The target, a DUF5753 domain-containing protein from Streptomyces: MAVRKGMQEMLVVPGRRDEWLARCAEGLAAAGFKKVETSTLLGQVTGSYTGFTLHGQVTITATPSHQEGHTELSLRSVAGVDNIYALFSSPNERLLKMVKTQLRTLSEGG

The starting design, an 80-residue minibinder: GERVEFSEEEKFMALSGYRIIIKKDPELRREFEEWLRREEIKVGDEYDATDAFAYFYSKKEGISFREAVEFLIELYKESQ

Predicted structure:
């Protein structure tokens, strides 16, 4: 069985780590992710996504940034397309874009 | 299984065709959205929506998935 490739991106956002953990959980849910689970101890939120062809898991880890008053978000996606009707690829980039769009919306108030 | 082979240009023409048909045909859009709800299908981006729509359309019209994608491509070409 081949190991599924993942993708990771980093964001530095203004605000406290605990506030961002909650926003990330809300963002995953708003993006349509299920089984959204938060670990305050690990500073992590995880969620699973199942679409028509696109599927995967996203883990967001929030840690205090070296930039004062900011939080560093590590977004990691492990995604794929498993359907013979999939015209499009780049599943990790697509999942991360979905998540980032929701995080921006929640940060900016829409 | 059936693998559908399209060029990258053709894939983005299909995406553009999906955008056109959903805007121009509100009854078909409503049918598609109802089908998504009934089947509990999530489409988190327009790419997945295009794939899902082509499948939905193929079943609705009794044509192949390839033919449904070609329909979307032709819609885009005709709009130019």
């Amino acid at each position: 069985m081949a190991v599924r490739k993942g993708m990771q991106e980093m964001l530095v956002v203004p605000g406290r780590r605990d506030e961002w953990l909650a926003r990330c959980a809300e963002g995953l849910a708003a993006a349509g992710f299920k089984k959204v689970e938060t670990s305050t101890l690990l500073g992590q939120v995880t969620g699973s996504y199942t679409g028509f062809t696109l599927h995967g898991q996203v883990t967001i880890t929030a840690t205090p940034s070296h930039q004062e008053g900011h939080t560093e978000l590590s977004l990691r996606s492990v995604a794929g397309v498993d359907n013979i009707y999939a015209l499009f690829s780049s599943p990790n980039e697509r999942l991360l874009k979905m998540v980032k769009t929701q995080l921006r919306t929640l940060s900016e108030g829409g | 299984g059936e693998r559908v082979e399209f060029s990258e240009e053709e894939k983005f023409m299909a995406l553009s065709g999906y955008r056109i048909i959903i805007k121009k045909d509100p009854e078909l859009r409503r049918e598609f959205e109802e089908w998504l709800r009934r089947e509990e299908i999530k489409v988190g981006d327009e790419y997945d929506a295009t794939d899902a729509f082509a499948y939905f359309y193929s079943k609705k019209e009794g044509i192949s998935f390839r033919e449904a994608v070609e329909f979307l491509i032709e819609l885009y070409k005709e709009s130019q």

The site centred on two target loops, one carrying F52 and T53, the other a largely hydrophobic run of Y85, A86, L87 and F88. The target's Y49 and its positively charged K34 and R94 lay nearby. The binder met this surface with its third helix and the loop leading into it, along with parts of its N-terminal loop and its first and fourth helices. All structures and binding changes described here were computed from modelled interfaces, and none was measured. Each variant was made from the best design at that point, the incumbent, and compared with it.

D48Q was a far poorer predicted binder than the starting design. In the binder's third helix, D48 had rested against target F52 and hydrogen-bonded to the backbone of F52 and T53, as well as to the T53 side chain. With glutamine, the complex could not be modelled reliably. A short carboxylate is well suited to accepting hydrogen bonds from a loop, and a longer, neutral amide was probably a poor substitute.

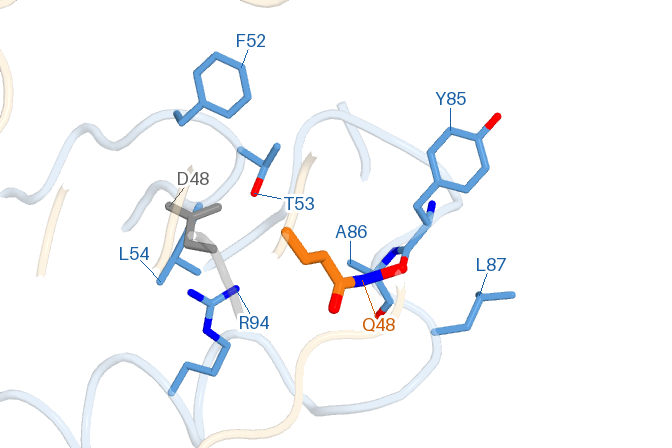
D48Q with target residues including F52, T53 and R94, showing the old side chain in gray, the new one in orange and the target in blue. Dashes in these pictures mark polar contacts in a single prediction; the text follows the consensus of the predictions, so the two can differ.

Y55I left predicted binding about the same, and the starting design stayed. The tyrosine, also in the third helix, had leaned on target F52 and Y85, and isoleucine reached both. Nearby, binder D48 gained a salt bridge to target R94 and contact with T53, while binder D51 lost its hydrogen bond to T53 and its contact with F88. A hydrophobic side chain without a ring seemed sufficient at position 55.

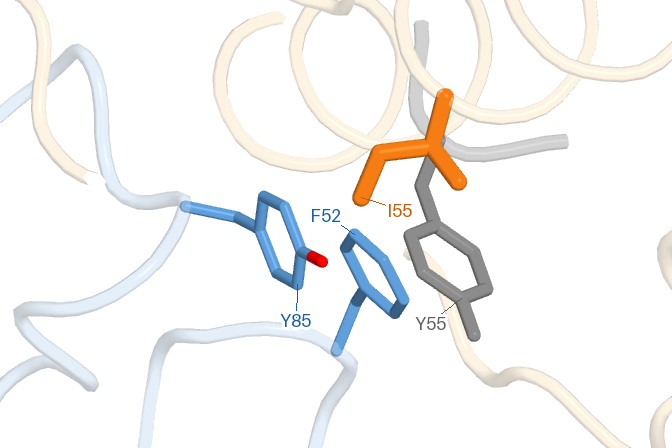
Y55I beside target F52 and Y85.

D48L was predicted to diminish binding sharply. Leucine branches much as aspartate does, but its side chain cannot make the hydrogen bonds that tied D48 to target F52 and T53. No dependable bound arrangement emerged, suggesting that a greasy group next to F52 could not make up for those polar links.

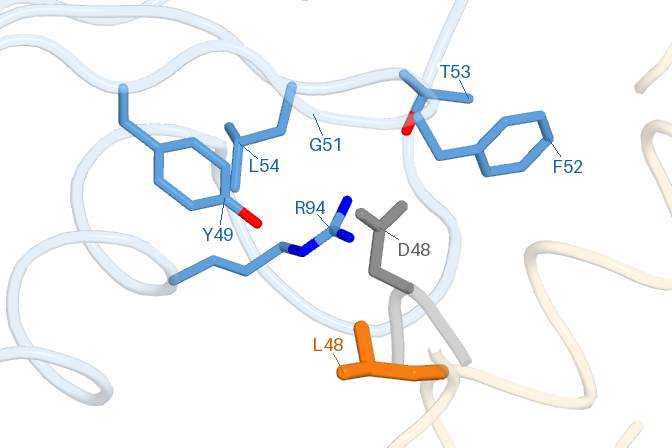
D48L with the target's G51, F52, T53 and neighbouring residues.

E2F made a much poorer predicted binder. E2, in the binder's N-terminal loop, had only grazed target I84, and the variant's placement on the target was uncertain. So faint a contact does not explain so large a loss.

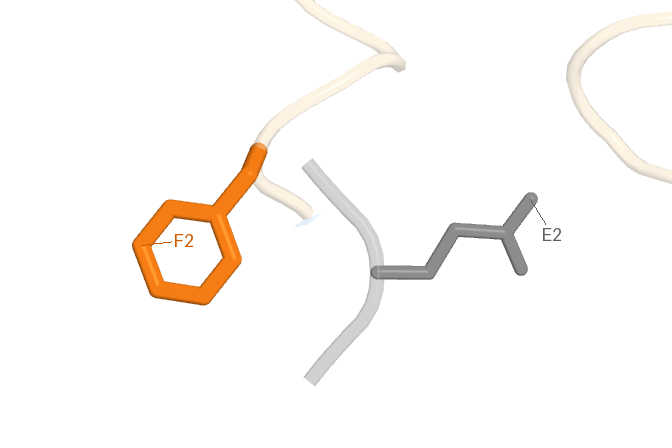
E2F overlaid on the incumbent's pose, with no target residue near enough to draw.

D48E was predicted to diminish binding, though less severely than glutamine or leucine at that position. Glutamate kept the negative charge but moved it a carbon farther out, and the model could not settle on how the variant bound. Charge therefore appeared to help, while the hydrogen bonds to target F52 and T53 probably also required aspartate's shorter reach.

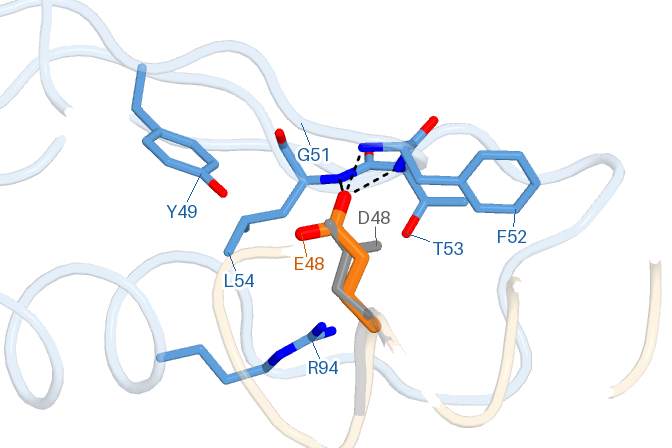
D48E near target F52, T53, L54 and R94.

With D48Y, the design became a far poorer predicted binder. The compact acid that had engaged the target's F52 and T53 gave way to a bulky, neutral ring, and no trustworthy complex resulted. Tyrosine can form hydrogen bonds, but its hydroxyl presumably lay too far from the helix to take over the job.

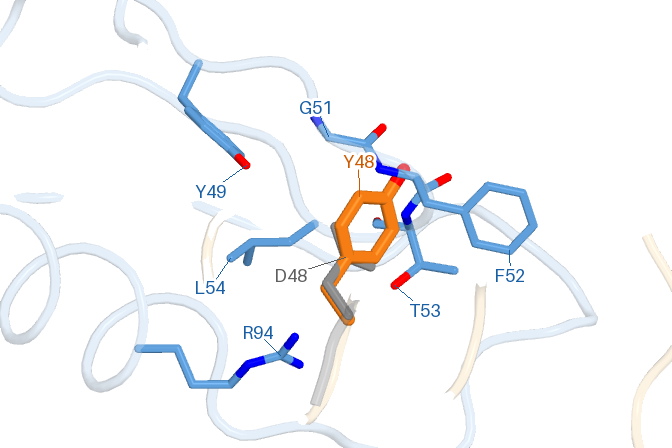
D48Y superimposed on the incumbent's pose, with target residues including Y49, F52 and T53.

K42Q was predicted to boost binding greatly and became the incumbent. In the loop before the binder's third helix, K42 had touched target Y49 and shared a backbone-to-backbone hydrogen bond with F52, but its positive charge sat close to that of target K34. Glutamine preserved both contacts and also nestled against target G32 and T50, hydrogen-bonding to their backbones. Binder D51 picked up contact with target Y85 too. Relief of charge repulsion, the added contacts, or both could have accounted for the gain.

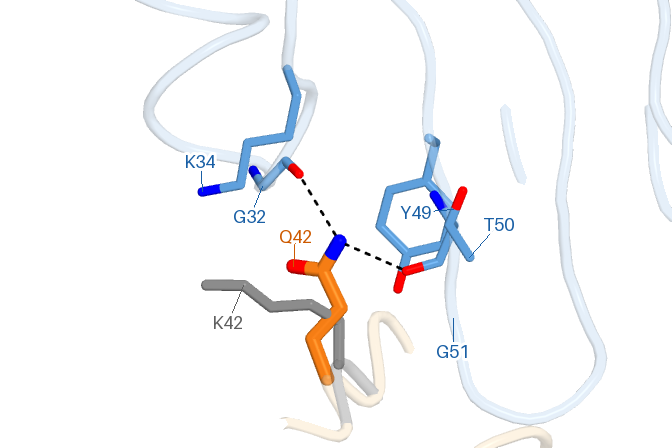
K42Q among target G32, K34, Y49, T50 and G51.

Adding D45L to the K42Q design gave a much poorer predicted binder. D45, in the same binder loop, had formed a salt bridge with target R94. Leucine has no charge to offer an arginine, and the variant could not be placed with confidence. Loss of that pairing was the likely cause.

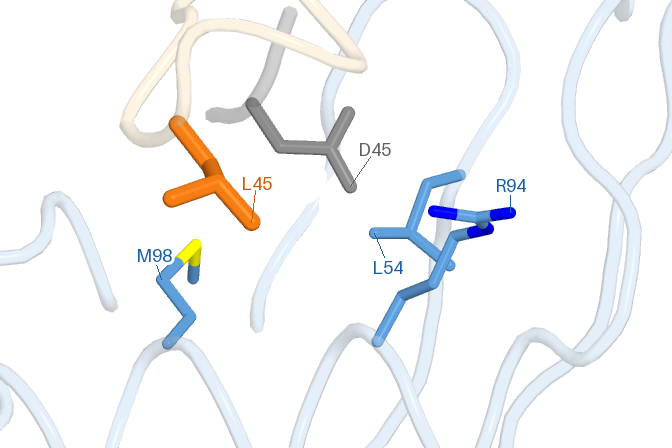
D45L with target L54, R94 and M98.

F65D was predicted to diminish binding steeply. From the binder's fourth helix, F65 had lain against target Y85 and L87, whereas the aspartate variant had no well-defined bound position. Burying a charge against hydrophobic side chains costs it favourable contact with water, which plausibly made this a bad place for an acid.

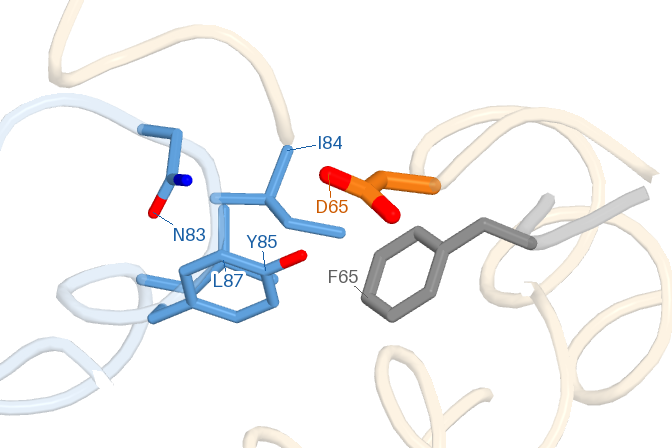
F65D beside target N83, I84, Y85 and L87.

Y47E produced a better predicted binder and was carried forward with K42Q. The tyrosine, in the binder's third helix, had contacted target F88 and R94, and glutamate continued to touch both. L15 in the binder's first helix also came into contact with F88. An acid may have suited the positive surroundings of R94, although the model showed no salt bridge between the two.

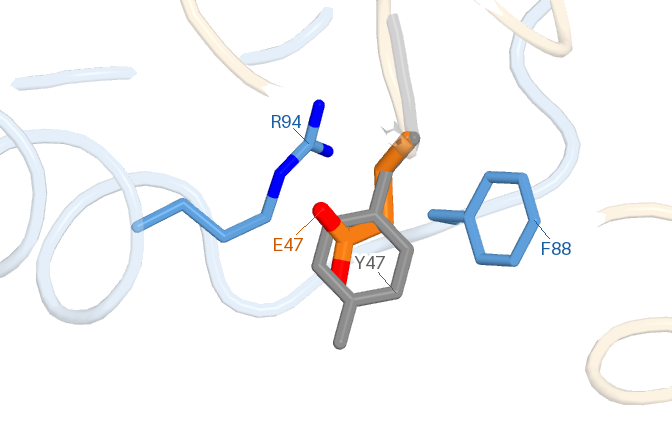
Y47E next to target F88 and R94.

V43T made no appreciable difference to predicted binding and was not kept. This binder loop residue only brushed target Y49 and F52, before and after the replacement. Threonine has nearly the same branched shape as valine, which may be why its added hydroxyl was tolerated.

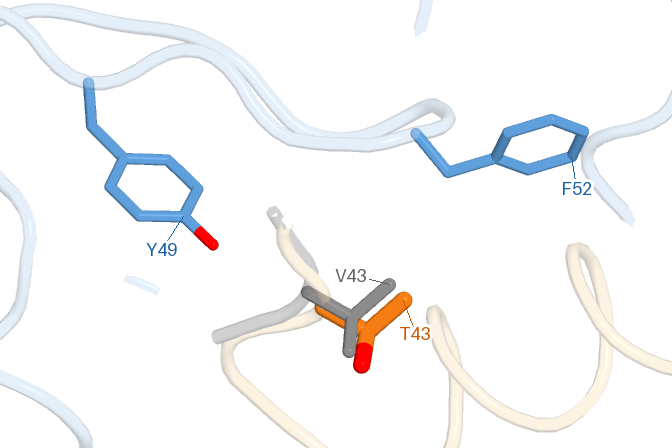
V43T with target Y49 and F52.

V43L was a far poorer predicted binder than the incumbent. Like valine, leucine made only glancing contact with target Y49 and F52, but binder Q42 lost its backbone hydrogen bond to F52, and binder D51 lost contact with target F88. Valine and threonine both branch right beside the backbone, while leucine is larger and branches farther out. The likely lesson was that position 43 helped shape the loop so that its neighbours could meet the target.

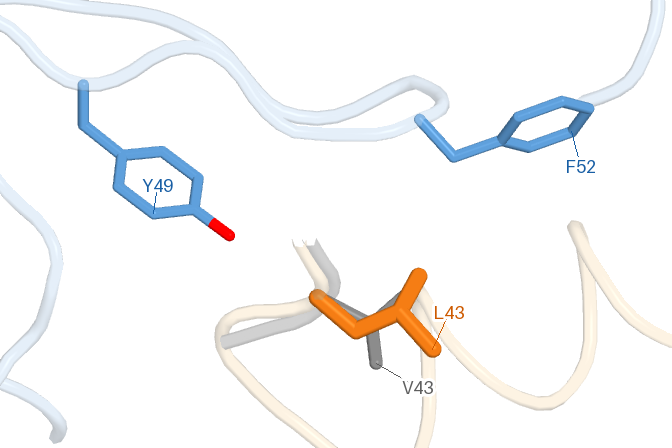
V43L alongside target Y49 and F52.

F6L was predicted to boost binding, and it joined K42Q/Y47E in the incumbent. In the binder's N-terminal loop, leucine kept the contact that phenylalanine had made with target L87. Around it, binder V4 also reached L87, and binder R3 hydrogen-bonded to the backbone of target N83. In exchange, binder K11 gave up both its packing against L87 and its hydrogen bond to that residue's backbone. The smaller side chain may have let the loop settle closer to the target.

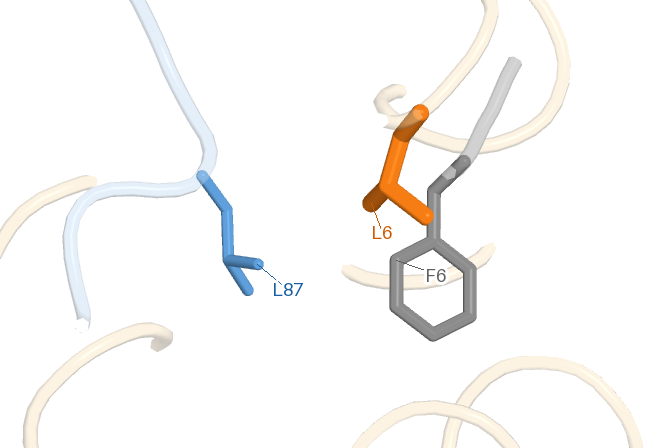
F6L against target L87.

Q42N was about as good a predicted binder as the incumbent, so glutamine stayed. The shorter asparagine retained the contact with target Y49 and the backbone hydrogen bond to F52, but lost the packing and hydrogen bonds with target G32 and T50. Since those could go at little cost, the earlier gain from K42Q probably owed more to removing a positive charge near target K34.

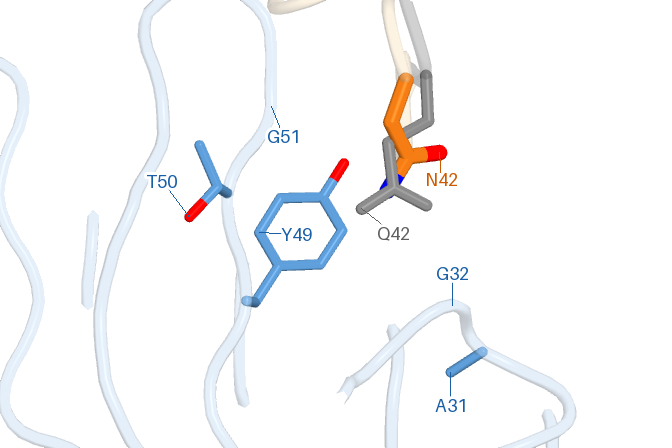
Q42N among target A31, G32, Y49, T50 and G51.

D45K was predicted to diminish binding heavily. In the incumbent, D45 paired with target R94 and also touched M98. Lysine replaced that attraction with a like charge, and the resulting complex was too uncertain to interpret. Because neutral leucine had also fared badly here, the missing acid may have been damaging enough even without repulsion.

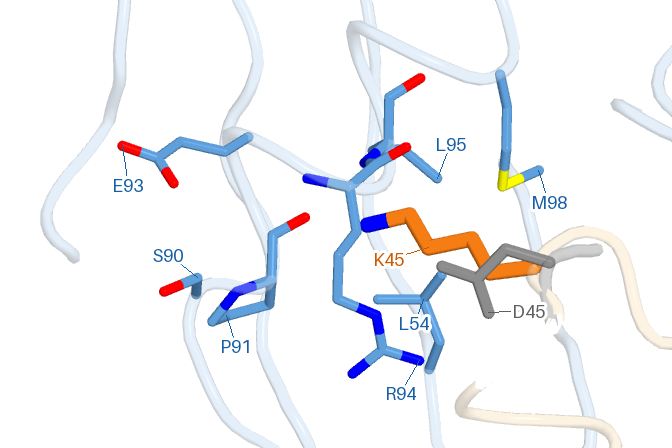
D45K laid over the incumbent's pose, with target residues including L54, R94 and M98.

Predicted binding held roughly steady with F65V, and the incumbent was retained. Valine kept phenylalanine's contact with target Y85 but no longer reached L87, while binder D48 gained a hydrogen bond to the backbone of target L54. Set beside F65D, this suggested that nonpolar character mattered more than size at position 65.

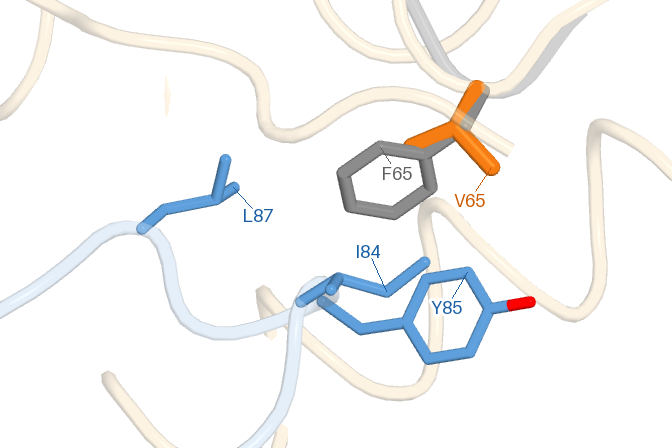
F65V near target I84, Y85 and L87.

D48I yielded a much poorer predicted binder. The incumbent's aspartate fitted against target G51 and F52 and held its hydrogen bonds to F52 and T53. Isoleucine's side chain could supply none of those bonds, and the model found no convincing way to seat the variant. As with the other replacements here, the position appeared to need both a short reach and a negative charge.

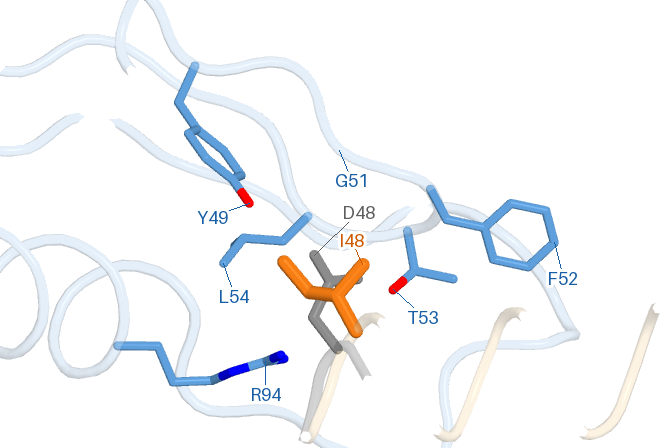
D48I with target residues including G51, F52, T53 and R94.

The best design overall was F6L/K42Q/Y47E, a far better predicted binder than the start, with a confidently modelled interface.

Its sequence: GERVELSEEEKFMALSGYRIIIKKDPELRREFEEWLRREEIQVGDEEDATDAFAYFYSKKEGISFREAVEFLIELYKESQ

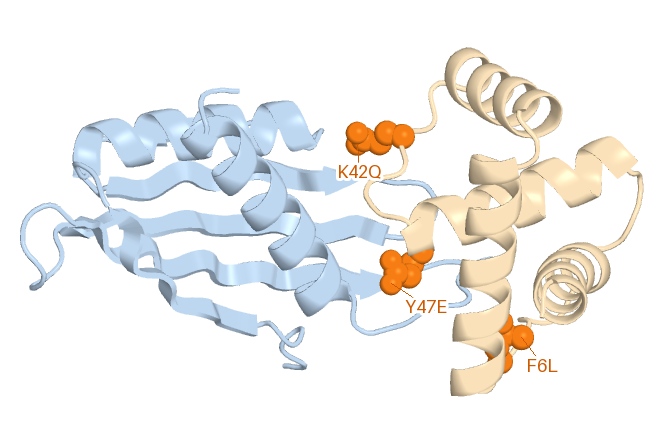
The whole final complex, with the target in pale blue, the binder in pale orange and the side chains changed by F6L/K42Q/Y47E as orange spheres.

Against this target, the predictions favoured precisely placed acids next to a hydrophobic patch. Binder position 48 needed aspartate to engage the target's F52 and T53 loop, and even glutamate fell short. Position 45 favoured aspartate opposite target R94, and glutamate outperformed tyrosine at position 47, beside the same arginine. At position 42, near target K34, a neutral amide was preferred, with glutamine and asparagine about equal.

On the hydrophobic side, the predictions did not require large rings at the positions tested. Leucine was preferred to phenylalanine at binder position 6 against target L87, while isoleucine at 55 and valine at 65 each matched the aromatic residue they replaced. Position 43 favoured the compact shape of valine or threonine. Binder D51 spanned both target loops, though no replacement tested its importance. The choices to avoid in the binder were lysine at 42, loss of the acid at 45, any of the tested departures from aspartate at 48, an acid at 65, leucine at 43 and, for reasons the contacts left unclear, phenylalanine at 2.